# An antibody Fv against a STAS domain protein

Our target was a putative NTP binding protein from Chromatiaceae that contains a STAS domain.

Target sequence: MSAGKKKSAQNSVLTLGGELTIYTVTETLSRLRAYLKEHDSCELDLAGVTEIDSAGLQLLLWTRRTAAEQGARFHLAARSDAVAEVLAILQLEPVFDDGSATRAVEDPA

Starting Fv, with each chain numbered sequentially: VH: QVQLQQSGPRLVRPSQTLSLTCAISGDSISNTASTWSWIRQSPSRGLEWLGRTYYVVLWTNDYAVSVKSRITVNPDTSRNQFTLQLNSVTPEDTALYYCARTYWDESSNSREGFGYWGQGTLVTVSS VL: QSALTQPASVSGSPGQSITISCTGTSSTNLNRGIVNWYQQHPDKAPKVLLYEVSKRPSGVSSRFSGSKSGNTASLTISGLQAEDQADYHCSSKLNTYEVVFGGGTKLTVL

Folding the sequences together gives this model.
């Protein structure tokens, strides 16, 4: 078993669209787990996300934590207005903006 | 203060199911920052992580490939505990079994290792 | 056949510094991975000493430090004391969820 690096590391943005809500969380979690297994960086395109609730947000936070734990870089490549609004209201933009990086890989100290 | 208290039988016959329980105090099993694992230790294999359960927005389980076909880890939110079931045991499953917790620390933005362990249960699988 | 290789034993005298290594195998690449370290005294559960290579939980002495270079992580114990005599285990991730442990290192304080 390889250490998380696969052939598919190139061009590896995961695009999520539609609802990121309690009603879609099982499917979304399955996609995120498969994606994280196949890639050594986590890059999400959320431009197509039309609705997000607290379950969807917790799933994004979980994804960021999980990427950090396996030494993968985490980046939101794009976000819809729906996503941007929720992050702004909850003051979570610094958590997801450029510069809030994976912690396990970038610096041993 | 988080404490993990284990219970369960210490002798199991081959082909039967090994069942252990880990009761949690000082934390909630539904705490999204925590994961709840079973780990065993034997002289021949050292420490082996077996599997975990945790809550994100739904209960999620992950199992080691070596035991995936035989293992179930179940949360019990009403009793604030989780269980291990390992089916079809053989003498190679004889080991000291521990439950353990990891925790995501927001201040350091990192997952602490297994900081809390149960007291251990030596399970012998023998005819 | 452990996914992480540790020396079986190391020894040192009180006051000295010692280092215990943990090296990834073909199935485990530590270069980008996290590494945790555990101390285990006889008949006791393991105790986390370090997580994410070098971070110390509250209550762990600063005599314990960690580093990683390439595929090898190191636990260094400075000012060796009698109570440091124990088994030491490293751990990392095999994949997105599986935790793997090294075979363990028995430290003897002479």
């Amino acid at each position: 078993m390889s250490a998380g690096k696969k052939k598919s590391a190139q061009n590896s943005v995961l695009t999520l669209g539609g609802e990121l809500t309690i009603y879609t969380v099982t499917e979304t979690l399955s996609r995120l787990r498969a994606y994280l297994k196949e890639h050594d960086s986590c890059e999400l395109d959320l431009a197509g996300v039309t609705e997000i609730d607290s379950a969807g947000l917790q799933l994004l936070l979980w994804t960021r934590r999980t990427a950090a734990e396996q030494g993968a870089r985490f980046h939101l490549a794009a976000r819809s207005d729906a996503v941007a609004e929720v992050l702004a209201i909850l003051q979570l933009e610094p958590v997801f903006d450029d510069g809030s990086a994976t912690r396990a890989v970038e610096d041993p100290a | 203060q988080v404490q993990l208290q284990q219970s369960g039988p210490r002798l199991v016959r081959p082909s039967q199911t090994l069942s252990l329980t880990c009761a949690i105090s000082g934390d909630s099993i539904s705490n999204t920052a925590s994961t709840w694992s079973w780990i065993r230790q034997s002289p021949s294999r050292g420490l082996e992580w077996l599997g975990r359960t945790y809550y994100v927005v739904l209960w999620t389980n992950d199992y080691a490939v070596s035991v995936k076909s035989r293992i179930t880890v179940n949360p019990d939110t009403s009793r604030n505990q989780f269980t291990l079931q390992l089916n079809s045991v053989t003498p190679e499953d004889t080991a000291l079994y521990y439950c353990a917790r990891t925790y995501w620390d927001e201040s350091s933005n990192s997952r602490e290792g297994f900081g809390y362990w149960g007291q251990g249960t030596l399970v012998t699988v023998s005819s | 056949q452990s996914a992480l290789t540790q020396p079986a034993s190391v020894s040192g005298s009180p006051g000295q510094s010692i280092t215990i290594s943990c090296t990834g195998t073909s199935s485990t690449n530590l270069n980008r991975g996290i590494v945790n370290w555990y101390q285990q005294h006889p008949d006791k559960a393991p105790k986390v000493l370090l997580y994410e290579v070098s971070k110390r939980p509250s209550g762990v002495s600063s005599r314990f430090s960690g580093s990683k270079s390439g595929n090898t992580a190191s636990l260094t114990i400075s000012g060796l004391q009698a109570e440091d005599q124990a088994d030491y285990h490293c751990s990392s991730k095999l994949n997105t969820y599986e935790v793997v442990f090294g075979g363990g290192t028995k430290l003897t304080v002479l």

Every structure and outcome you will meet here was predicted by computer, and none was measured.

## Light CDR3 and the helix ends

Let us begin with light T96N. The threonine rested against target Leu36 and Gln70. The replacement made predicted binding stronger, and this variant became the parent sequence, the one on which the next trial was built.

Light Asn96 kept those contacts and added hydrogen bonds to the backbone of target Leu36 and Lys37. Backbone groups at a helix end often lack partners, and the amide probably reached them more easily than threonine's hydroxyl could.

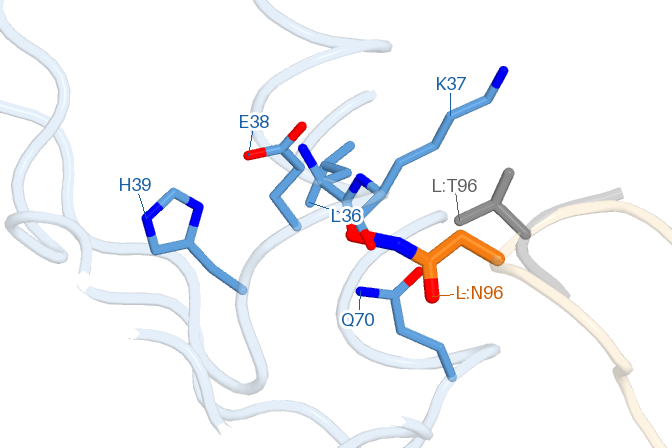
Light T96N is shown near target Leu36, Lys37 and Gln70, with the old side chain gray, the new one orange and target residues blue. Here and below, any dashes link polar atoms that lie close in one sampled model; the discussion ignores those that don't recur across predictions.

## Around target Glu69

The second trial was heavy W104D, in CDR3, where the tryptophan lay across target Arg65, Ala68 and Glu69. On this prediction, the replacement would have made binding much weaker, and it was dropped. The variant could not be placed reliably on the target, so we can only suspect that losing the broad ring was responsible.

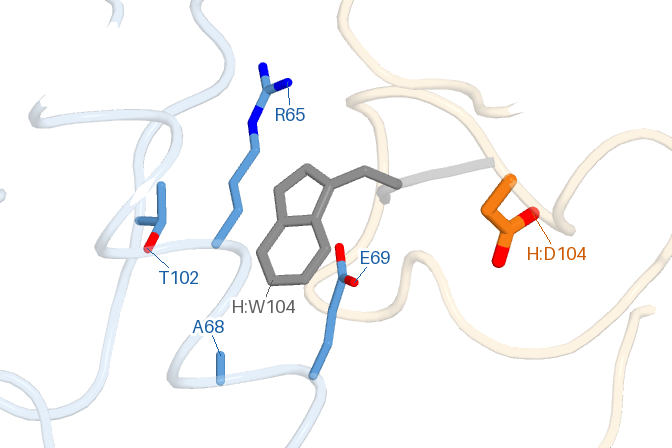
Heavy W104D is overlaid on the parent sequence's pose, beside target Arg65, Ala68 and Glu69.

Next came heavy R111Q. The arginine lay against target Glu69 in a salt bridge, but also sat near the like charge of target Arg65. Predicted binding after this replacement remained comparable, so the parent sequence stood.

Heavy Gln111 hydrogen-bonded to the same glutamate, the pose shifted, and light Arg32 gained a salt bridge to target Asp40. A neutral donor may have sufficed, though the rearrangement complicated that reading.

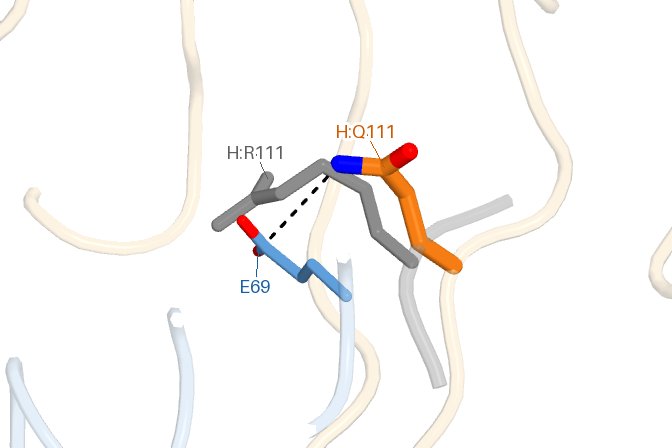
Heavy R111Q is shown with target Glu69.

Light Ile34, in CDR1, also touched target Glu69, and the fourth trial was light I34R. It seemed that this left predicted affinity far lower, and the isoleucine stayed. You might have expected an arginine to pair with the glutamate, but no trustworthy pose emerged, and so no contacts could explain the result.

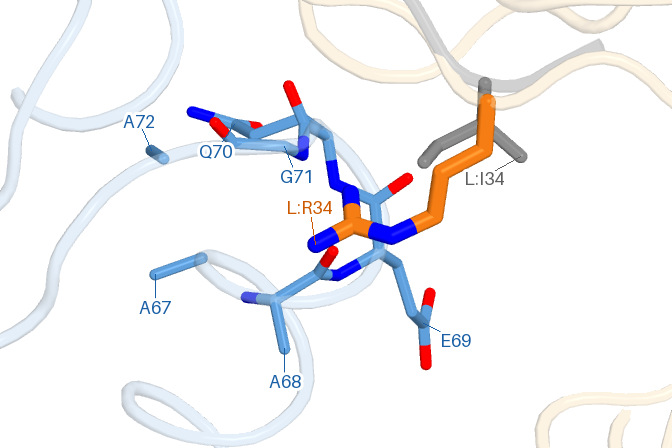
Light I34R is overlaid on the parent sequence's pose, near target Glu69, Gln70 and Gly71.

## The light-chain rim

Now consider light N29Y, at an asparagine that had no lasting contact with the target. The replacement made modelled binding stronger and joined light T96N in the parent sequence.

The tyrosine reached target Gln70, while light Arg32 formed a salt bridge with target Asp40, hydrogen-bonded to the backbone of target Gln70 and leaned on target Gly71. Light Asn96 let go of target Gln70, and light Tyr97 of target Lys37. The larger ring plausibly helped settle light CDR1 against the target, outweighing those losses.

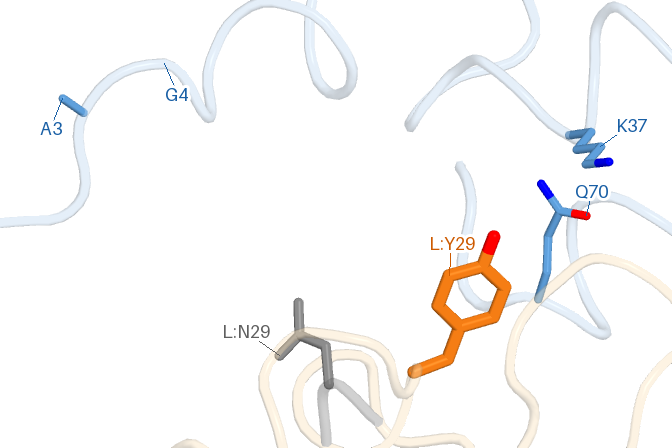
Light N29Y is shown with target Lys37 and Gln70.

The sixth trial, light L94T, changed a CDR3 leucine that likewise had no consistent partner on the target. On this prediction, it would have strengthened binding, and it too entered the parent sequence.

The threonine found no partner either, so its own contacts did not explain the gain. The pose moved, however: light Asn96 hydrogen-bonded to target Lys37, and light Tyr97 settled against target Arg33, hydrogen-bonding to its backbone. The effect was probably indirect, through the shape of the loop.

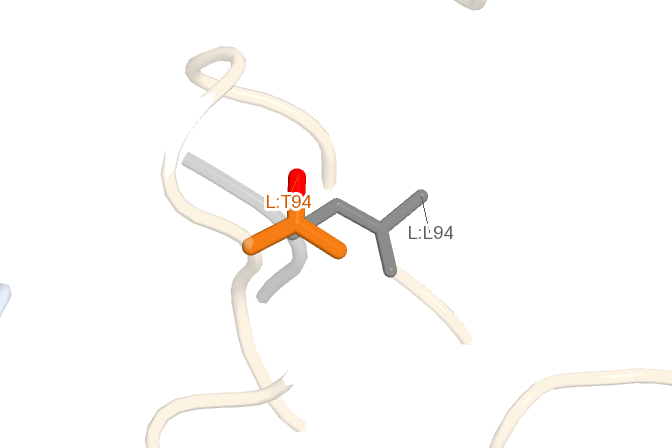
Light L94T is shown with no target residue near enough to draw.

## The stretch from target Arg65 to Gly71

Heavy R111N brought us back to the arginine paired with target Glu69. Computed binding remained comparable, and the replacement was not kept. The asparagine still touched the glutamate and made a hydrogen bond in place of the salt bridge. Together with the glutamine result, this suggested that a neutral donor could stand in for the charge.

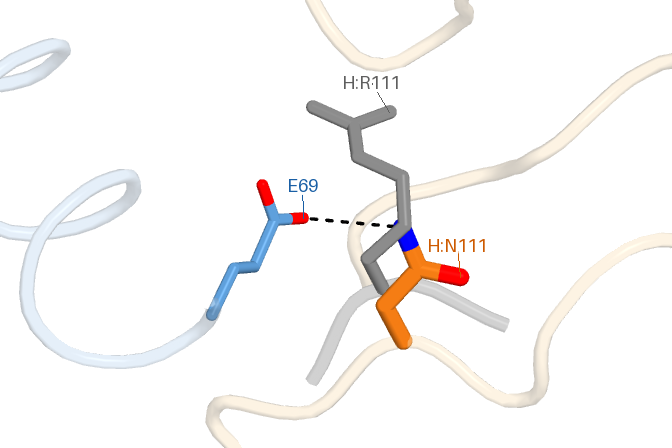
Heavy R111N is shown beside target Glu69.

Then came light I34Y. By now the isoleucine nestled against target Glu69, Gln70 and Gly71. The replacement appeared to leave predicted affinity much lower and was set aside. Of those partners the tyrosine kept only Glu69, suggesting that a long, flat ring fitted this helix end less well than a compact, branched side chain.

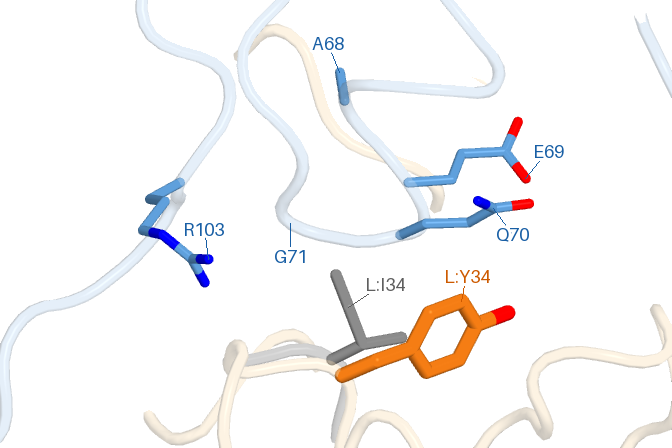
Light I34Y is shown with target Glu69, Gln70 and Gly71.

The ninth trial was heavy W104Q, at the tryptophan covering target Arg65, Ala68 and Glu69. It made predicted binding far weaker, so tryptophan remained. The pose shifted, and the glutamine merely grazed target Arg65 and Glu69. Since glutamine is neutral, lost surface looked a better explanation at this position than aspartate's charge alone.

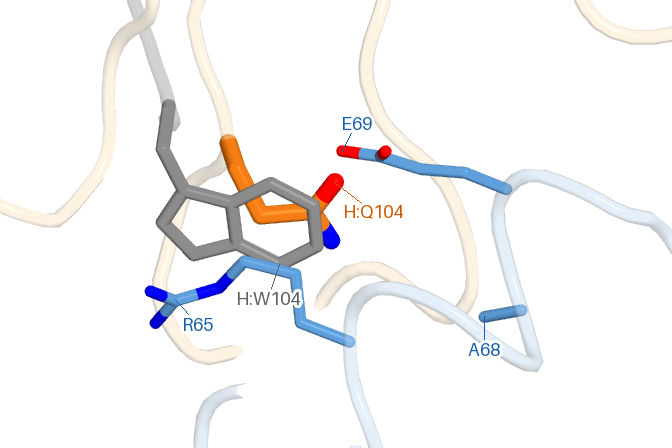
Heavy W104Q is shown with target Arg65, Ala68 and Glu69.

What about light K93L? This CDR3 lysine also formed a salt bridge with target Glu69. On this prediction, the replacement would have weakened binding, and it was not adopted. The leucine touched target Gln70 instead, which apparently did not repay the lost charge pair. Notice that, unlike the amides at heavy position 111, it could offer the glutamate no hydrogen bond.

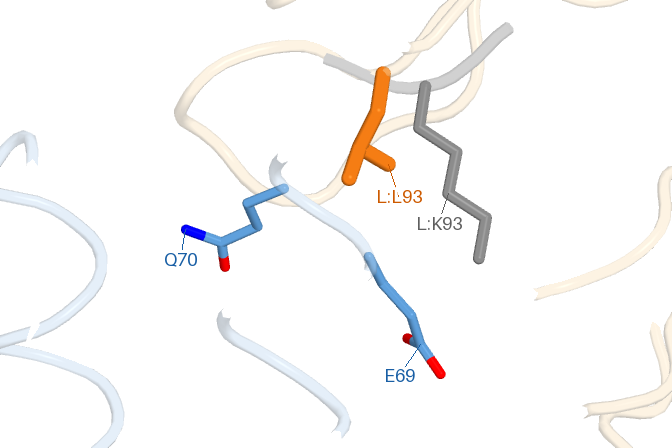
Light K93L is shown with target Glu69 and Gln70.

Heavy W104D was then tried on the updated parent sequence, where the ring still spanned target Arg65, Ala68 and Glu69. Modelled binding deteriorated sharply, and the variant was discarded.

The aspartate held no stable contact with the target. Heavy Arg111 moved its packing from target Glu69 to Arg65, and heavy Glu112 came against target Glu69. Those adjustments seemingly could not make up for the missing ring.

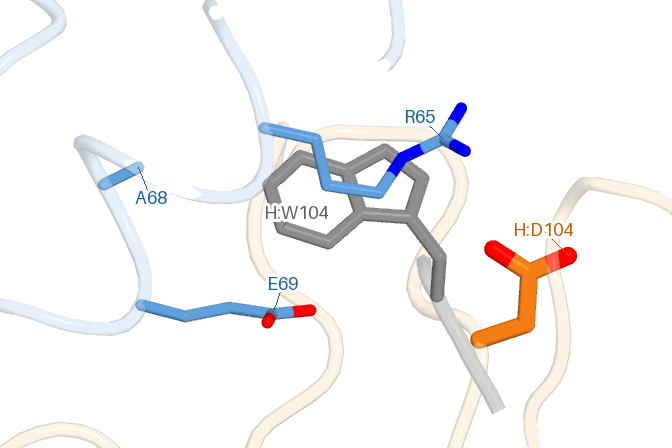
Heavy W104D is shown beside target Arg65, Ala68 and Glu69.

## Light CDR3 and CDR1

The twelfth trial, light N96Q, lengthened the asparagine that hydrogen-bonded to target Lys37. It seemed to leave predicted affinity about where it was, and the parent sequence kept asparagine. Glutamine bonded to the same lysine, so the site apparently had room for an amide of either length.

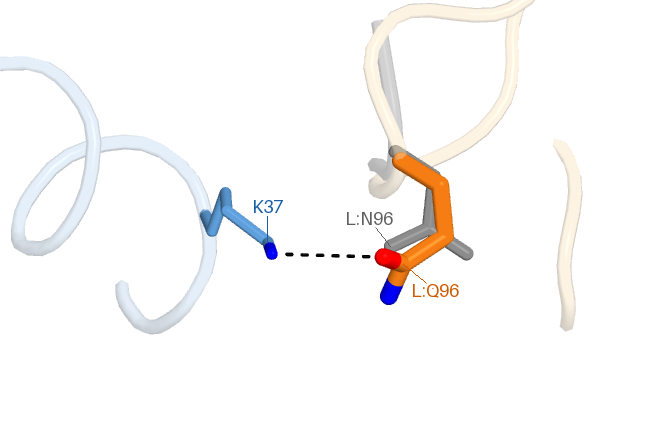
Light N96Q is shown with target Lys37.

Light G33V added a side chain where glycine had only brushed target Val105. This made computed binding weaker and was not carried forward. The valine met target Gly71, but light Tyr29 and Ile34 both lost their hold on target Gln70. Its bulk, or its more restricted backbone, may have displaced the rest of the loop.

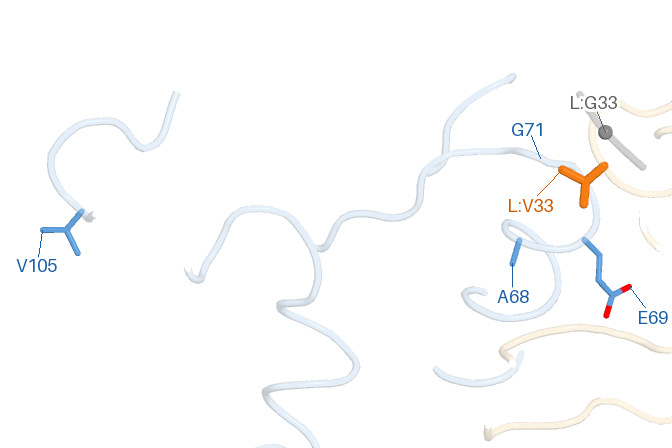
Light G33V is shown near target Gly71 and Val105.

## The target helix bearing Val25 and Arg33

Over in heavy CDR2, the next replacement was heavy V57L. The valine sat against target Val25, Ala55 and Gln58. By this prediction, leucine would have made binding weaker, so valine stayed.

The leucine kept all those partners and added target Leu59, so the contacts alone did not explain the decline. Perhaps the longer side chain fitted less comfortably. Touching more of the target did not guarantee a better design.

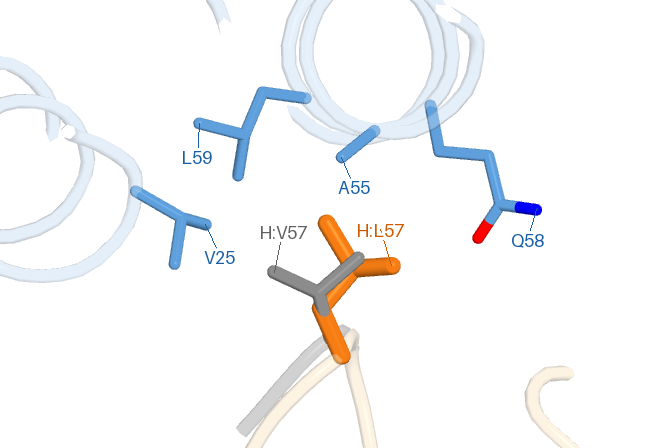
Heavy V57L is shown among target Val25, Ala55, Gln58 and Leu59.

The fifteenth trial was light Y97K. The tyrosine lay against target Arg33 and Lys37 and hydrogen-bonded to that arginine's backbone. Predicted binding deteriorated greatly, and the parent sequence was unchanged.

The lysine lost those interactions and brought a positive charge close to target Arg33, while light Asn96 lost its bond to target Lys37. Repulsion and lost packing probably both contributed.

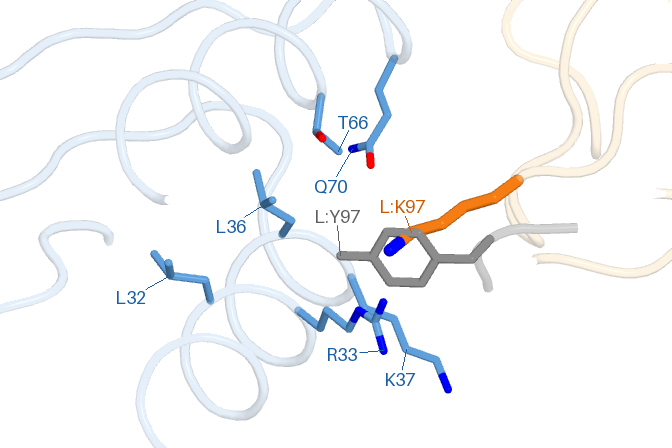
Light Y97K is shown with target Arg33, Leu36 and Lys37.

## Beside target Ala68

Light I34R came up again, now with the isoleucine touching target Glu69, Gln70 and Gly71. It appeared to leave computed affinity far lower and was rejected.

In a shifted pose, the arginine hydrogen-bonded to the backbone of target Ala68 and still touched target Glu69 and Gln70, but it lost Gly71 and formed no salt bridge. As with tyrosine, the likely trouble was too large a side chain for a snug site.

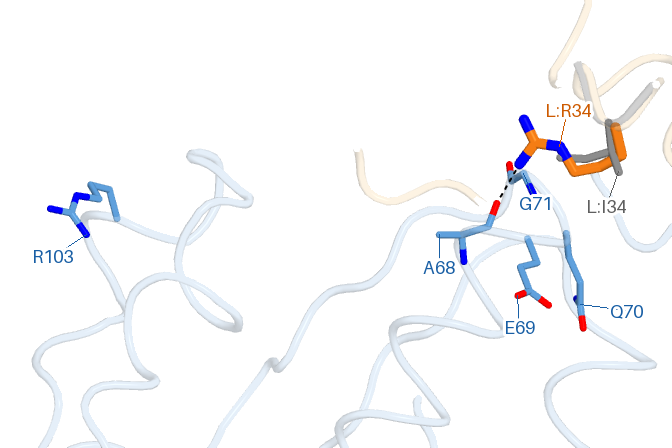
Light I34R is shown with target Ala68, Glu69, Gln70 and Gly71.

Heavy W104Y exchanged one aromatic ring for another over target Arg65, Ala68 and Glu69. It made predicted binding much weaker, and tryptophan was retained.

The tyrosine rested only on target Arg65. Heavy Arg111 engaged target Ala68 but lost its salt bridge to target Glu69, and light Asn96 lost its bond to target Lys37. Being aromatic was apparently not enough without the breadth of tryptophan's fused rings.

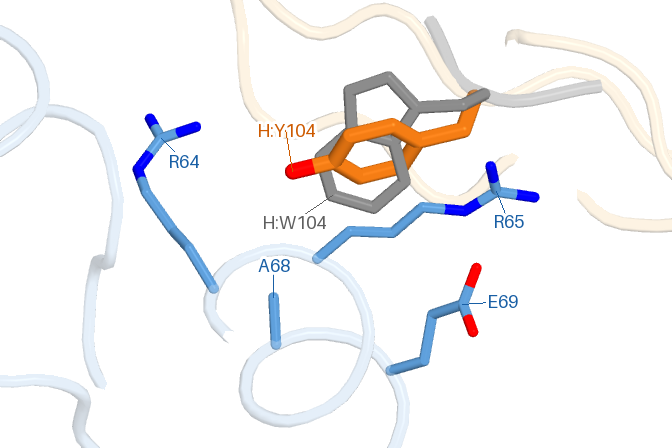
Heavy W104Y is shown with target Arg65, Ala68 and Glu69.

## The whole interface

The best design of the series carried light T96N, N29Y and L94T, and its predicted binding ranked far above that of the start, with a confidently modelled interface.

Final sequence: VH: QVQLQQSGPRLVRPSQTLSLTCAISGDSISNTASTWSWIRQSPSRGLEWLGRTYYVVLWTNDYAVSVKSRITVNPDTSRNQFTLQLNSVTPEDTALYYCARTYWDESSNSREGFGYWGQGTLVTVSS VL: QSALTQPASVSGSPGQSITISCTGTSSTYLNRGIVNWYQQHPDKAPKVLLYEVSKRPSGVSSRFSGSKSGNTASLTISGLQAEDQADYHCSSKTNNYEVVFGGGTKLTVL

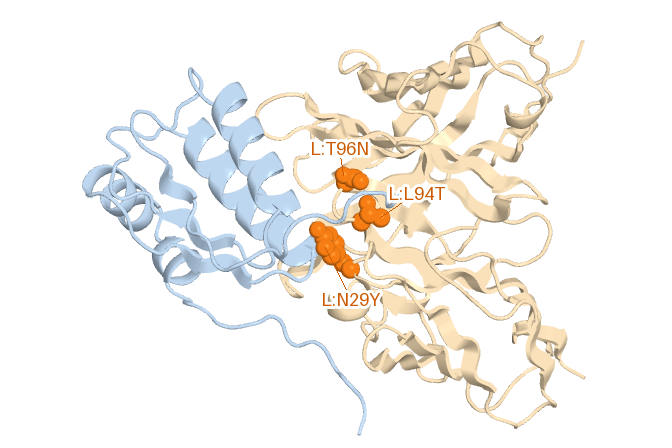
The whole final complex is shown with the target pale blue, the binder pale orange and the side chains that differ from the start as orange spheres.

So what did this target want from a binder? Along target Arg65 to Gly71, the predictions favored close shape matching: a broad tryptophan at heavy 104 and a compact isoleucine at light 34. For target Glu69 they favored lysine at light 93 and a hydrogen-bond donor at heavy 111, where arginine, glutamine and asparagine served about equally.

Near target Arg33 and Lys37, they favored tyrosine at light 97 and an amide at light 96, with threonine at light 94 apparently helping indirectly. They also preferred tyrosine at light 29 against target Gln70, glycine at light 33, and a small hydrophobic valine at heavy 57. Heavy Val56 and Leu58 supplied further hydrophobic contact, and heavy Asp62 paired with target Arg33, though these positions were never varied.

The predictions argued against shrinking heavy Trp104, enlarging light Gly33, light Ile34 or heavy Val57, making light Lys93 hydrophobic, or putting a positive charge at light 97. Above all, they favored replacements that added to the interface while leaving its close-fitting residues in place.